# Editing a minibinder against a DUF6429 domain-containing protein

We start with an 86-residue minibinder that lays its first and third helices against a largely helical surface of its target, a DUF6429 domain-containing protein from Pseudomonadota. Nothing here is measured: every structure and every effect on binding is computed.

The starting design: GGSITLRFKSEEDREKFYEKLEKFQKLLIAALKSPKSNPEQNKQVVEAIADLASVAKAAAEDKEEADEFAKALKSFVKAIEKAAKQ

The target: MGDPEIDVDLIDEAVLALMFLTLQREDRQLPIWRAWKSFDWAAMGRLHEKDLILDPVGKAKSVVITEEGRRRSEAAFYRLFACREESQATSEG

Along the binder's helix 1, Tyr18 rests on target Thr22 and Trp36, while Leu21, Phe24 and Gln25 gather around target Leu18. Further on, Ile29, Leu32 and Lys33 cover target Ile11. From helix 3, Phe69 meets the target's own Leu21, Ala72 meets its Phe77, and Phe76 its Leu80 and Phe81.

A script chooses the edits. Each variant is built on and compared with the best design so far, which we call the parent.

## Y18L+F76L

We change the binder by Y18L+F76L, and predicted binding is about the same. Leucine at 18 keeps the tyrosine's contacts with target Thr22 and Trp36. At 76 it keeps target Phe81, but loses the backbone hydrogen bond there and the packing against target Leu80. Neither ring seems essential, but the parent stays.

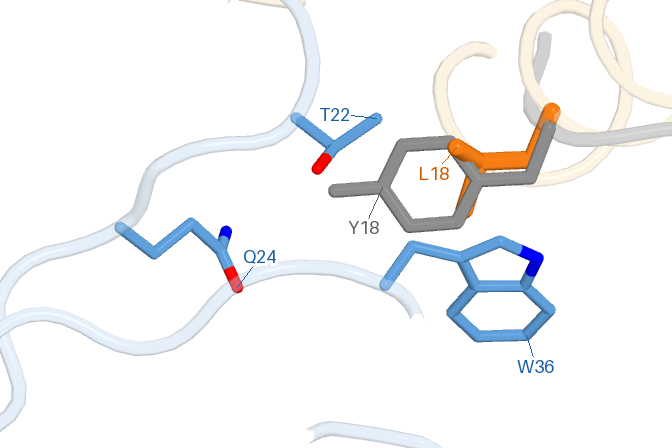
Y18L beside target Thr22, Gln24 and Trp36, with the old side chain gray, the new one orange and the target's residues blue. The close-ups each come from a single predicted structure, whose polar contacts are dashed; a bond that most other predictions lack is treated as absent in the text.

## E22N+L28P

E22N+L28P, within helix 1, is predicted to strongly disfavor binding. The original residues only graze target Ser38 and Ala14, yet the variant has no reliable placement. Proline may disrupt the helix, though we cannot separate the edits.

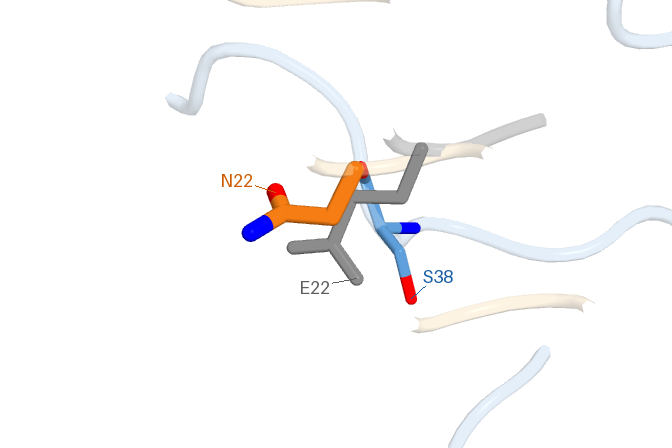
E22N beside target Ser38.

## F24S+F69L

According to the prediction, F24S+F69L makes the binder far worse at holding the target. The parent's rings cover target Leu18 and Leu21, respectively, and without them no convincing complex emerges. Lost hydrophobic bulk is a plausible cause.

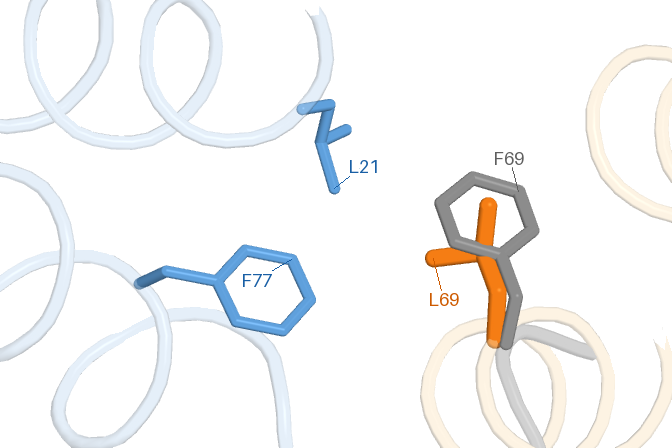
F69L, overlaid on the parent's pose, near target Leu21 and Phe77.

## Y18H+L73M

Under Y18H+L73M, predicted affinity moves upward. Binder Leu73 has no steady partner, whereas the flexible methionine reaches target Phe77 and Phe81. His18 keeps target Trp36 but releases Thr22. The new packing may outweigh this and other losses, including binder Lys33's salt bridge to target Asp40, though neither edit is tested alone. Both enter the parent.

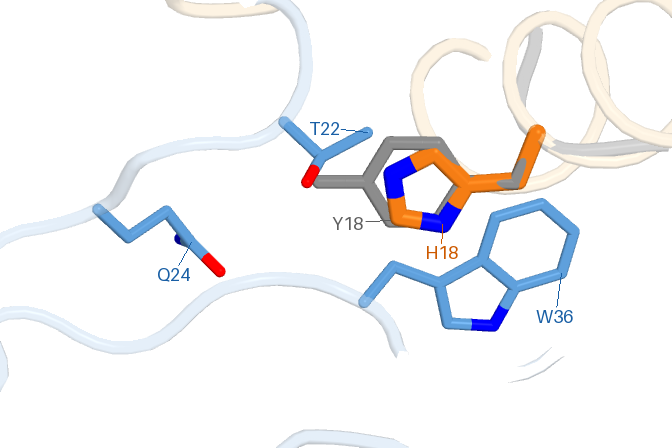
Y18H beside target Thr22, Gln24 and Trp36.

## L21I

We evaluate L21I, and the computed call on binding is unfavorable. This helix 1 side chain keeps target Phe39 but trades target Leu18 for target Leu21 and Thr22. Isoleucine is just as greasy but branches nearer the backbone, so shape appears to matter.

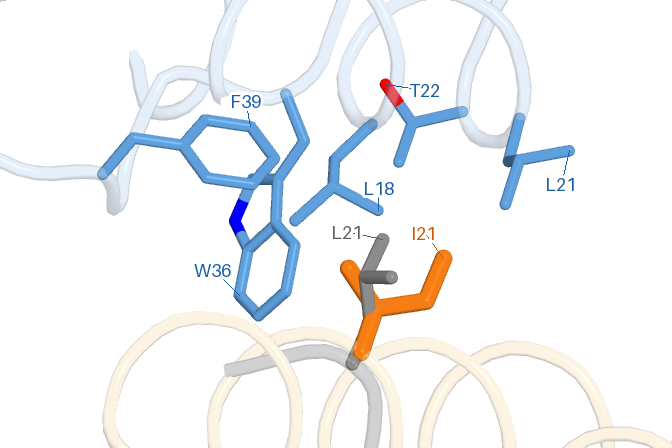
L21I among target Leu18, Leu21, Thr22 and Phe39.

## E15D+P35N

Here's what E15D+P35N does: it leaves predicted affinity about level. Position 15 loses a faint touch on target Lys61, and loop position 35 brushes target Glu5 instead of Pro4. These contacts look peripheral, and we keep the parent.

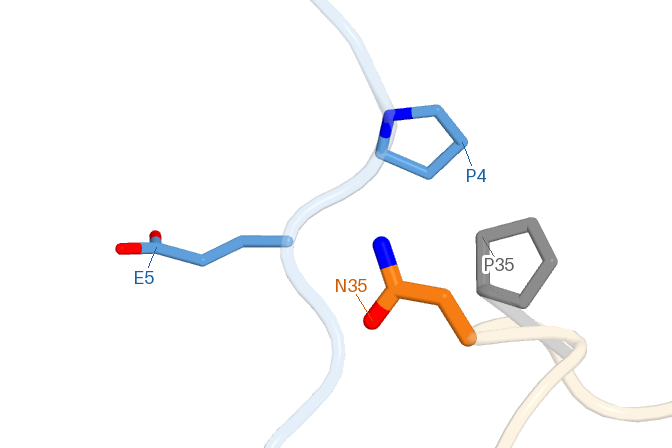
P35N near target Pro4 and Glu5.

## L6Y+L21M

We make the edits L6Y+L21M, and the predicted outcome is a steep decline in binding. In the parent, Leu6 has no lasting target contact, while Leu21 sits on target Leu18 and Phe39. The variant cannot be placed with confidence, so either edit could be responsible.

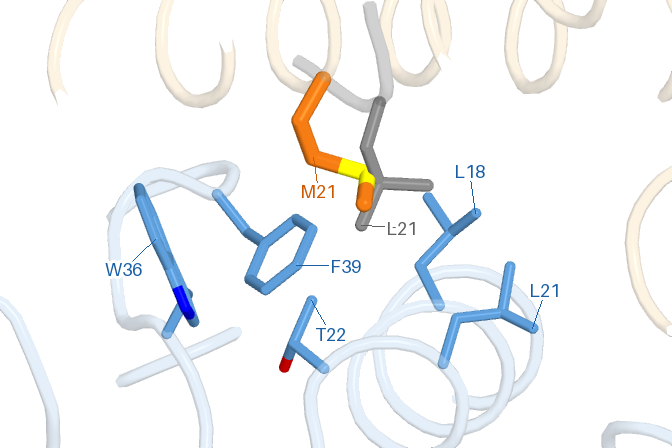
L21M with target Leu18, Trp36 and Phe39.

## F76N+A79L

F76N+A79L, within helix 3, disfavors binding in the model. Asn76 still meets target Phe81 but lacks the backbone hydrogen bond. Position 79 gives up target Cys83 and merely skims Phe81. Binder Ser75 picks up contacts with both, apparently too little to compensate.

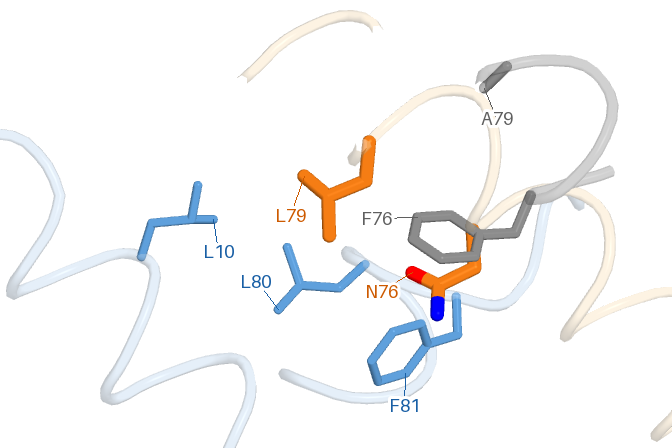
F76N+A79L near target Leu10, Leu80 and Phe81, with the parent overlaid on the new pose.

## F17W+F69Y

The prediction has F17W+F69Y holding the target far less well. Both original rings adjoin target Leu21, binder Phe17 only lightly. Larger, more polar rings may fit badly there, but we have no trustworthy pose to check.

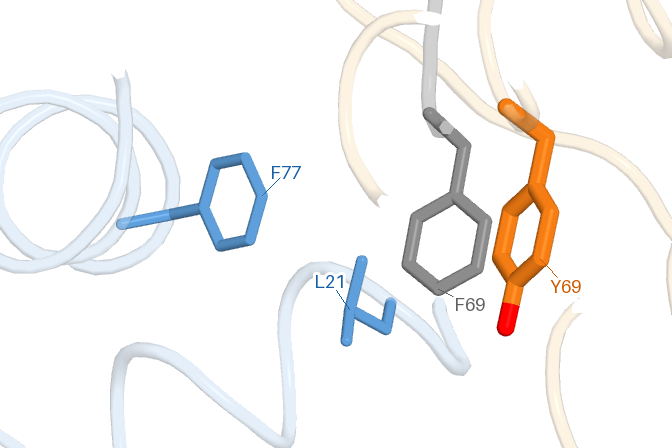
F69Y beside target Leu21 and Phe77.

## L32Q

Under L32Q, modelled affinity drops sharply. The parent's leucine lies against target Leu10 and Ile11, and with glutamine the binder finds no definite seat. This edit comes alone, suggesting that the oily patch needs a nonpolar partner.

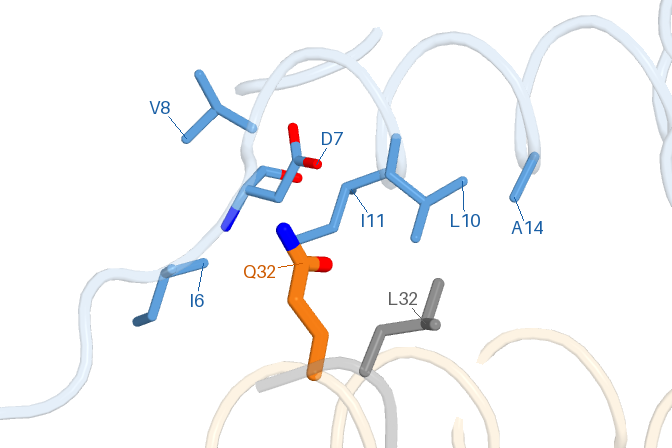
L32Q, overlaid on the parent's pose, near target Leu10, Ile11 and Ala14.

## L21N+E68D

For L21N+E68D, the predicted effect on binding is very unfavorable. Binder Glu68 only grazes target Tyr78, whereas binder Leu21 nestles against target Leu18 and Phe39. A small amide probably suits that site poorly, but the edits are paired and the new pose is uncertain.

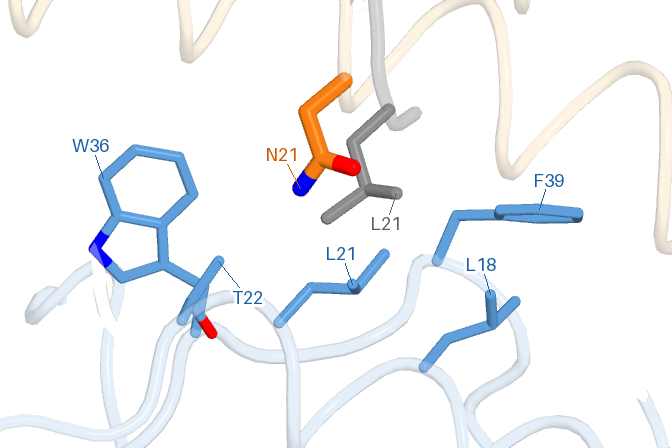
L21N with target Leu18, Thr22 and Phe39.

## S75Y

Here's what S75Y does: it lowers expected affinity. The helix 3 serine contacts target Ala82, and tyrosine keeps that while adding target Cys83. The contacts don't explain the decline.

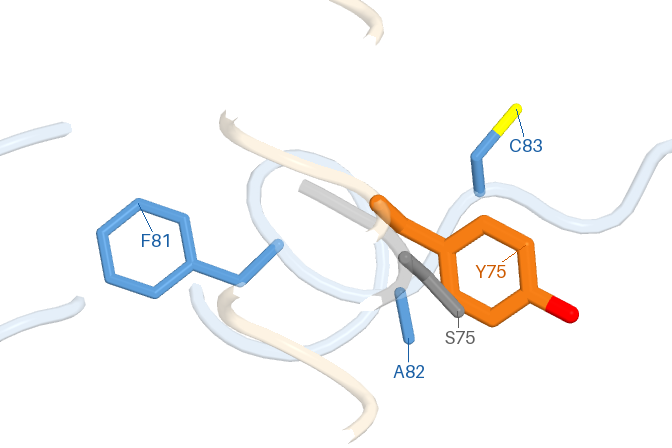
S75Y beside target Phe81, Ala82 and Cys83.

## L28M+L32E

We introduce L28M+L32E, and the computed outcome is a large loss of binding. The parent's Leu28 leans on target Phe81, and its Leu32 on target Leu10 and Ile11. The variant has no dependable pose. A charge on that patch would plausibly hurt as glutamine does, though methionine may contribute.

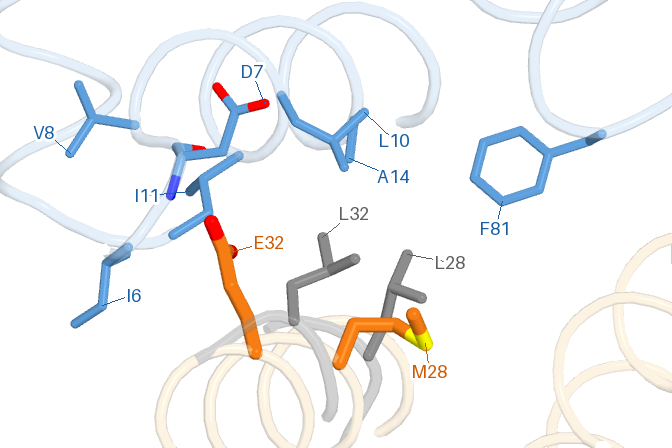
L28M+L32E, overlaid on the parent's pose, near target Leu10, Ile11 and Phe81.

## F17W+L21I

F17W+L21I, within helix 1, is expected to weigh heavily against binding. The parent's hold on target Leu18 and Phe39 gives way to an unresolved arrangement. L21I alone costs less, so tryptophan seems to add harm, perhaps by crowding target Leu21.

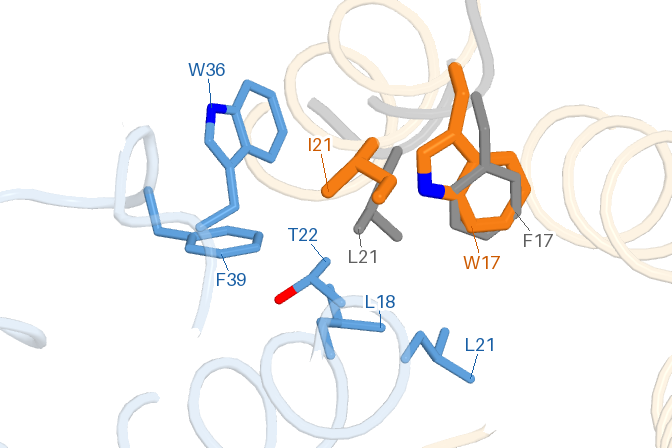
F17W+L21I, overlaid on the parent's pose, near target Leu18, Leu21 and Phe39.

## F24L+L32T

According to the prediction, F24L+L32T leaves the binder with a much weaker grip. The parent's Phe24 spans target Leu18 and Phe81, and its Leu32 covers target Leu10 and Ile11. Both replacements are smaller and may leave gaps, though no credible pose confirms this.

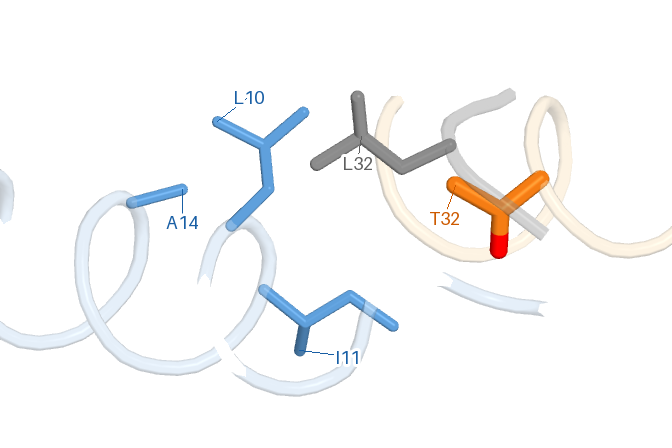
L32T, overlaid on the parent's pose, near target Leu10, Ile11 and Ala14.

## T5N

Under T5N, predicted affinity rises. The loop threonine only brushes target Leu23 and Trp33, and asparagine has no steady partner. The gains lie elsewhere: binder Ser3 hydrogen-bonds to target Glu74, binder Ile4's backbone bonds to target Tyr78, and binder His18 meets target Thr22. Asparagine may let the loop settle differently. We carry T5N forward.

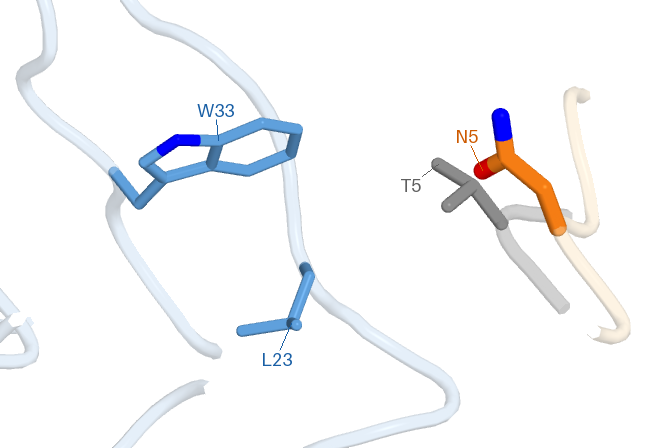
T5N near target Leu23 and Trp33.

## F24M+K82R

We evaluate F24M+K82R, and the modelled call on binding is strongly unfavorable. Met24 keeps target Leu18 but loses Phe81, while Arg82, at a previously unengaged position, forms a salt bridge with target Glu86. The binder shifts and its loop loses the hydrogen bonds just gained, which the salt bridge apparently cannot repay.

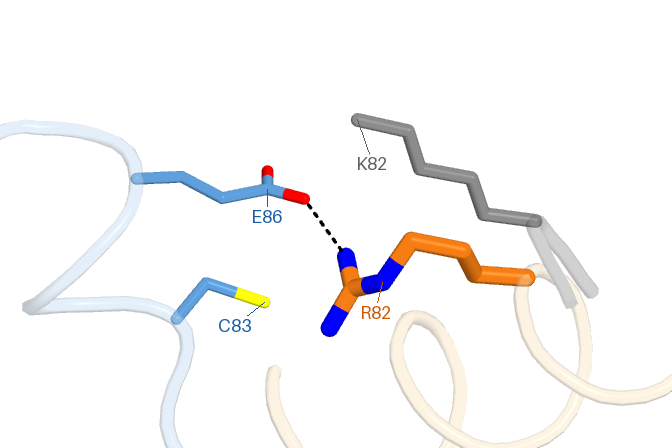
K82R near target Cys83 and Glu86, with the parent overlaid on the new pose.

## I4M+L21E

Here's what I4M+L21E does: it greatly lowers predicted affinity. Met4 trades target Tyr78 for Phe20, and Glu21 hardly reaches target Leu18, abandoning leucine's hydrophobic site. The binder moves, losing hydrogen bonds to target Glu74, Ser38 and Asp40. The cost of burying a charge may drive this, although the edits are not separated.

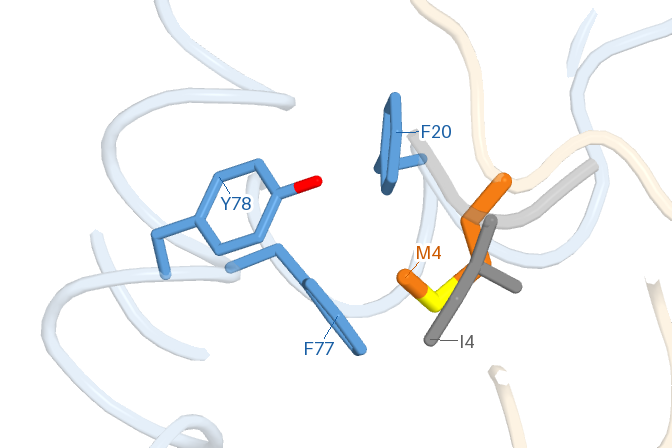
I4M beside target Phe20, Phe77 and Tyr78.

## A72L+A79R

We change the binder by A72L+A79R, and the predicted outcome for binding is an improvement. Leu72 keeps alanine's contacts with target Phe77 and Ala82 and adds Tyr78. Where the parent's Ala79 has no stable contact, arginine hydrogen-bonds to the backbone of target Leu80 and Ala82. Longer reach could help at either position, and both edits are kept.

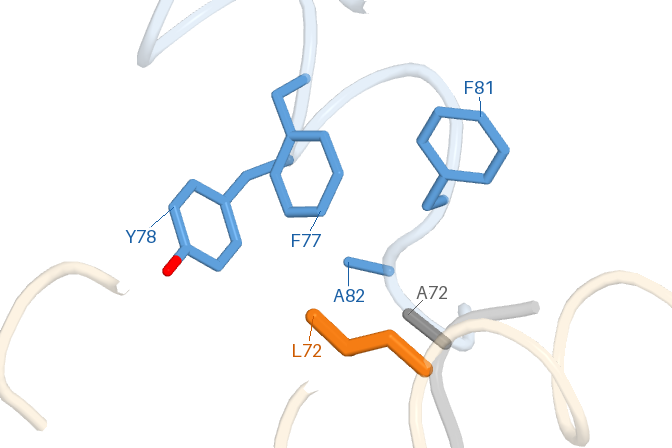
A72L among target Phe77, Tyr78, Phe81 and Ala82.

## Y18H+L73M+T5N+A72L+A79R

The best design overall carries these edits. It has a confidently modelled interface and is predicted to bind far better than the start.

Its sequence: GGSINLRFKSEEDREKFHEKLEKFQKLLIAALKSPKSNPEQNKQVVEAIADLASVAKAAAEDKEEADEFAKLMKSFVKRIEKAAKQ

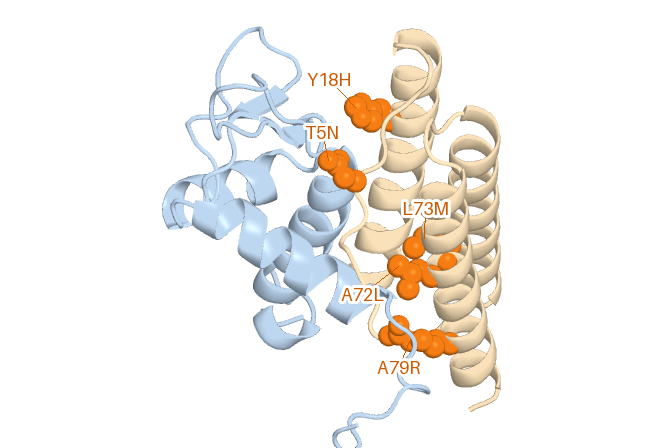
The whole final complex, with the target pale blue, the binder pale orange and the side chains that differ from the start as orange spheres.

So what does this target want? On the binder's helix 1, the predictions favor well-fitted hydrophobic side chains: leucine at 21 against target Leu18 and Phe39, phenylalanine at 24 between target Leu18 and Phe81, and leucine at 32 by target Leu10. Binder Gln25 adds a hydrogen bond to target Asp40's backbone. Position 18 seems more forgiving, since tyrosine, leucine and histidine all reach target Trp36.

On helix 3, they favor nonpolar Phe69, Leu72, Met73 and Phe76 around the target's aromatic Phe77, Tyr78 and Phe81, with binder Arg79 reaching the nearby target backbone. In the binder's opening loop, they favor Asn5, with Ser3 and Ile4 supplying the hydrogen bonds.

They argue against a polar residue at binder position 32, isoleucine at 21 and tyrosine at 75. On the weaker evidence of paired edits, they also discourage polar or charged residues at 21, proline within helix 1, tryptophan at 17, and replacing the phenylalanines at 24 and 69.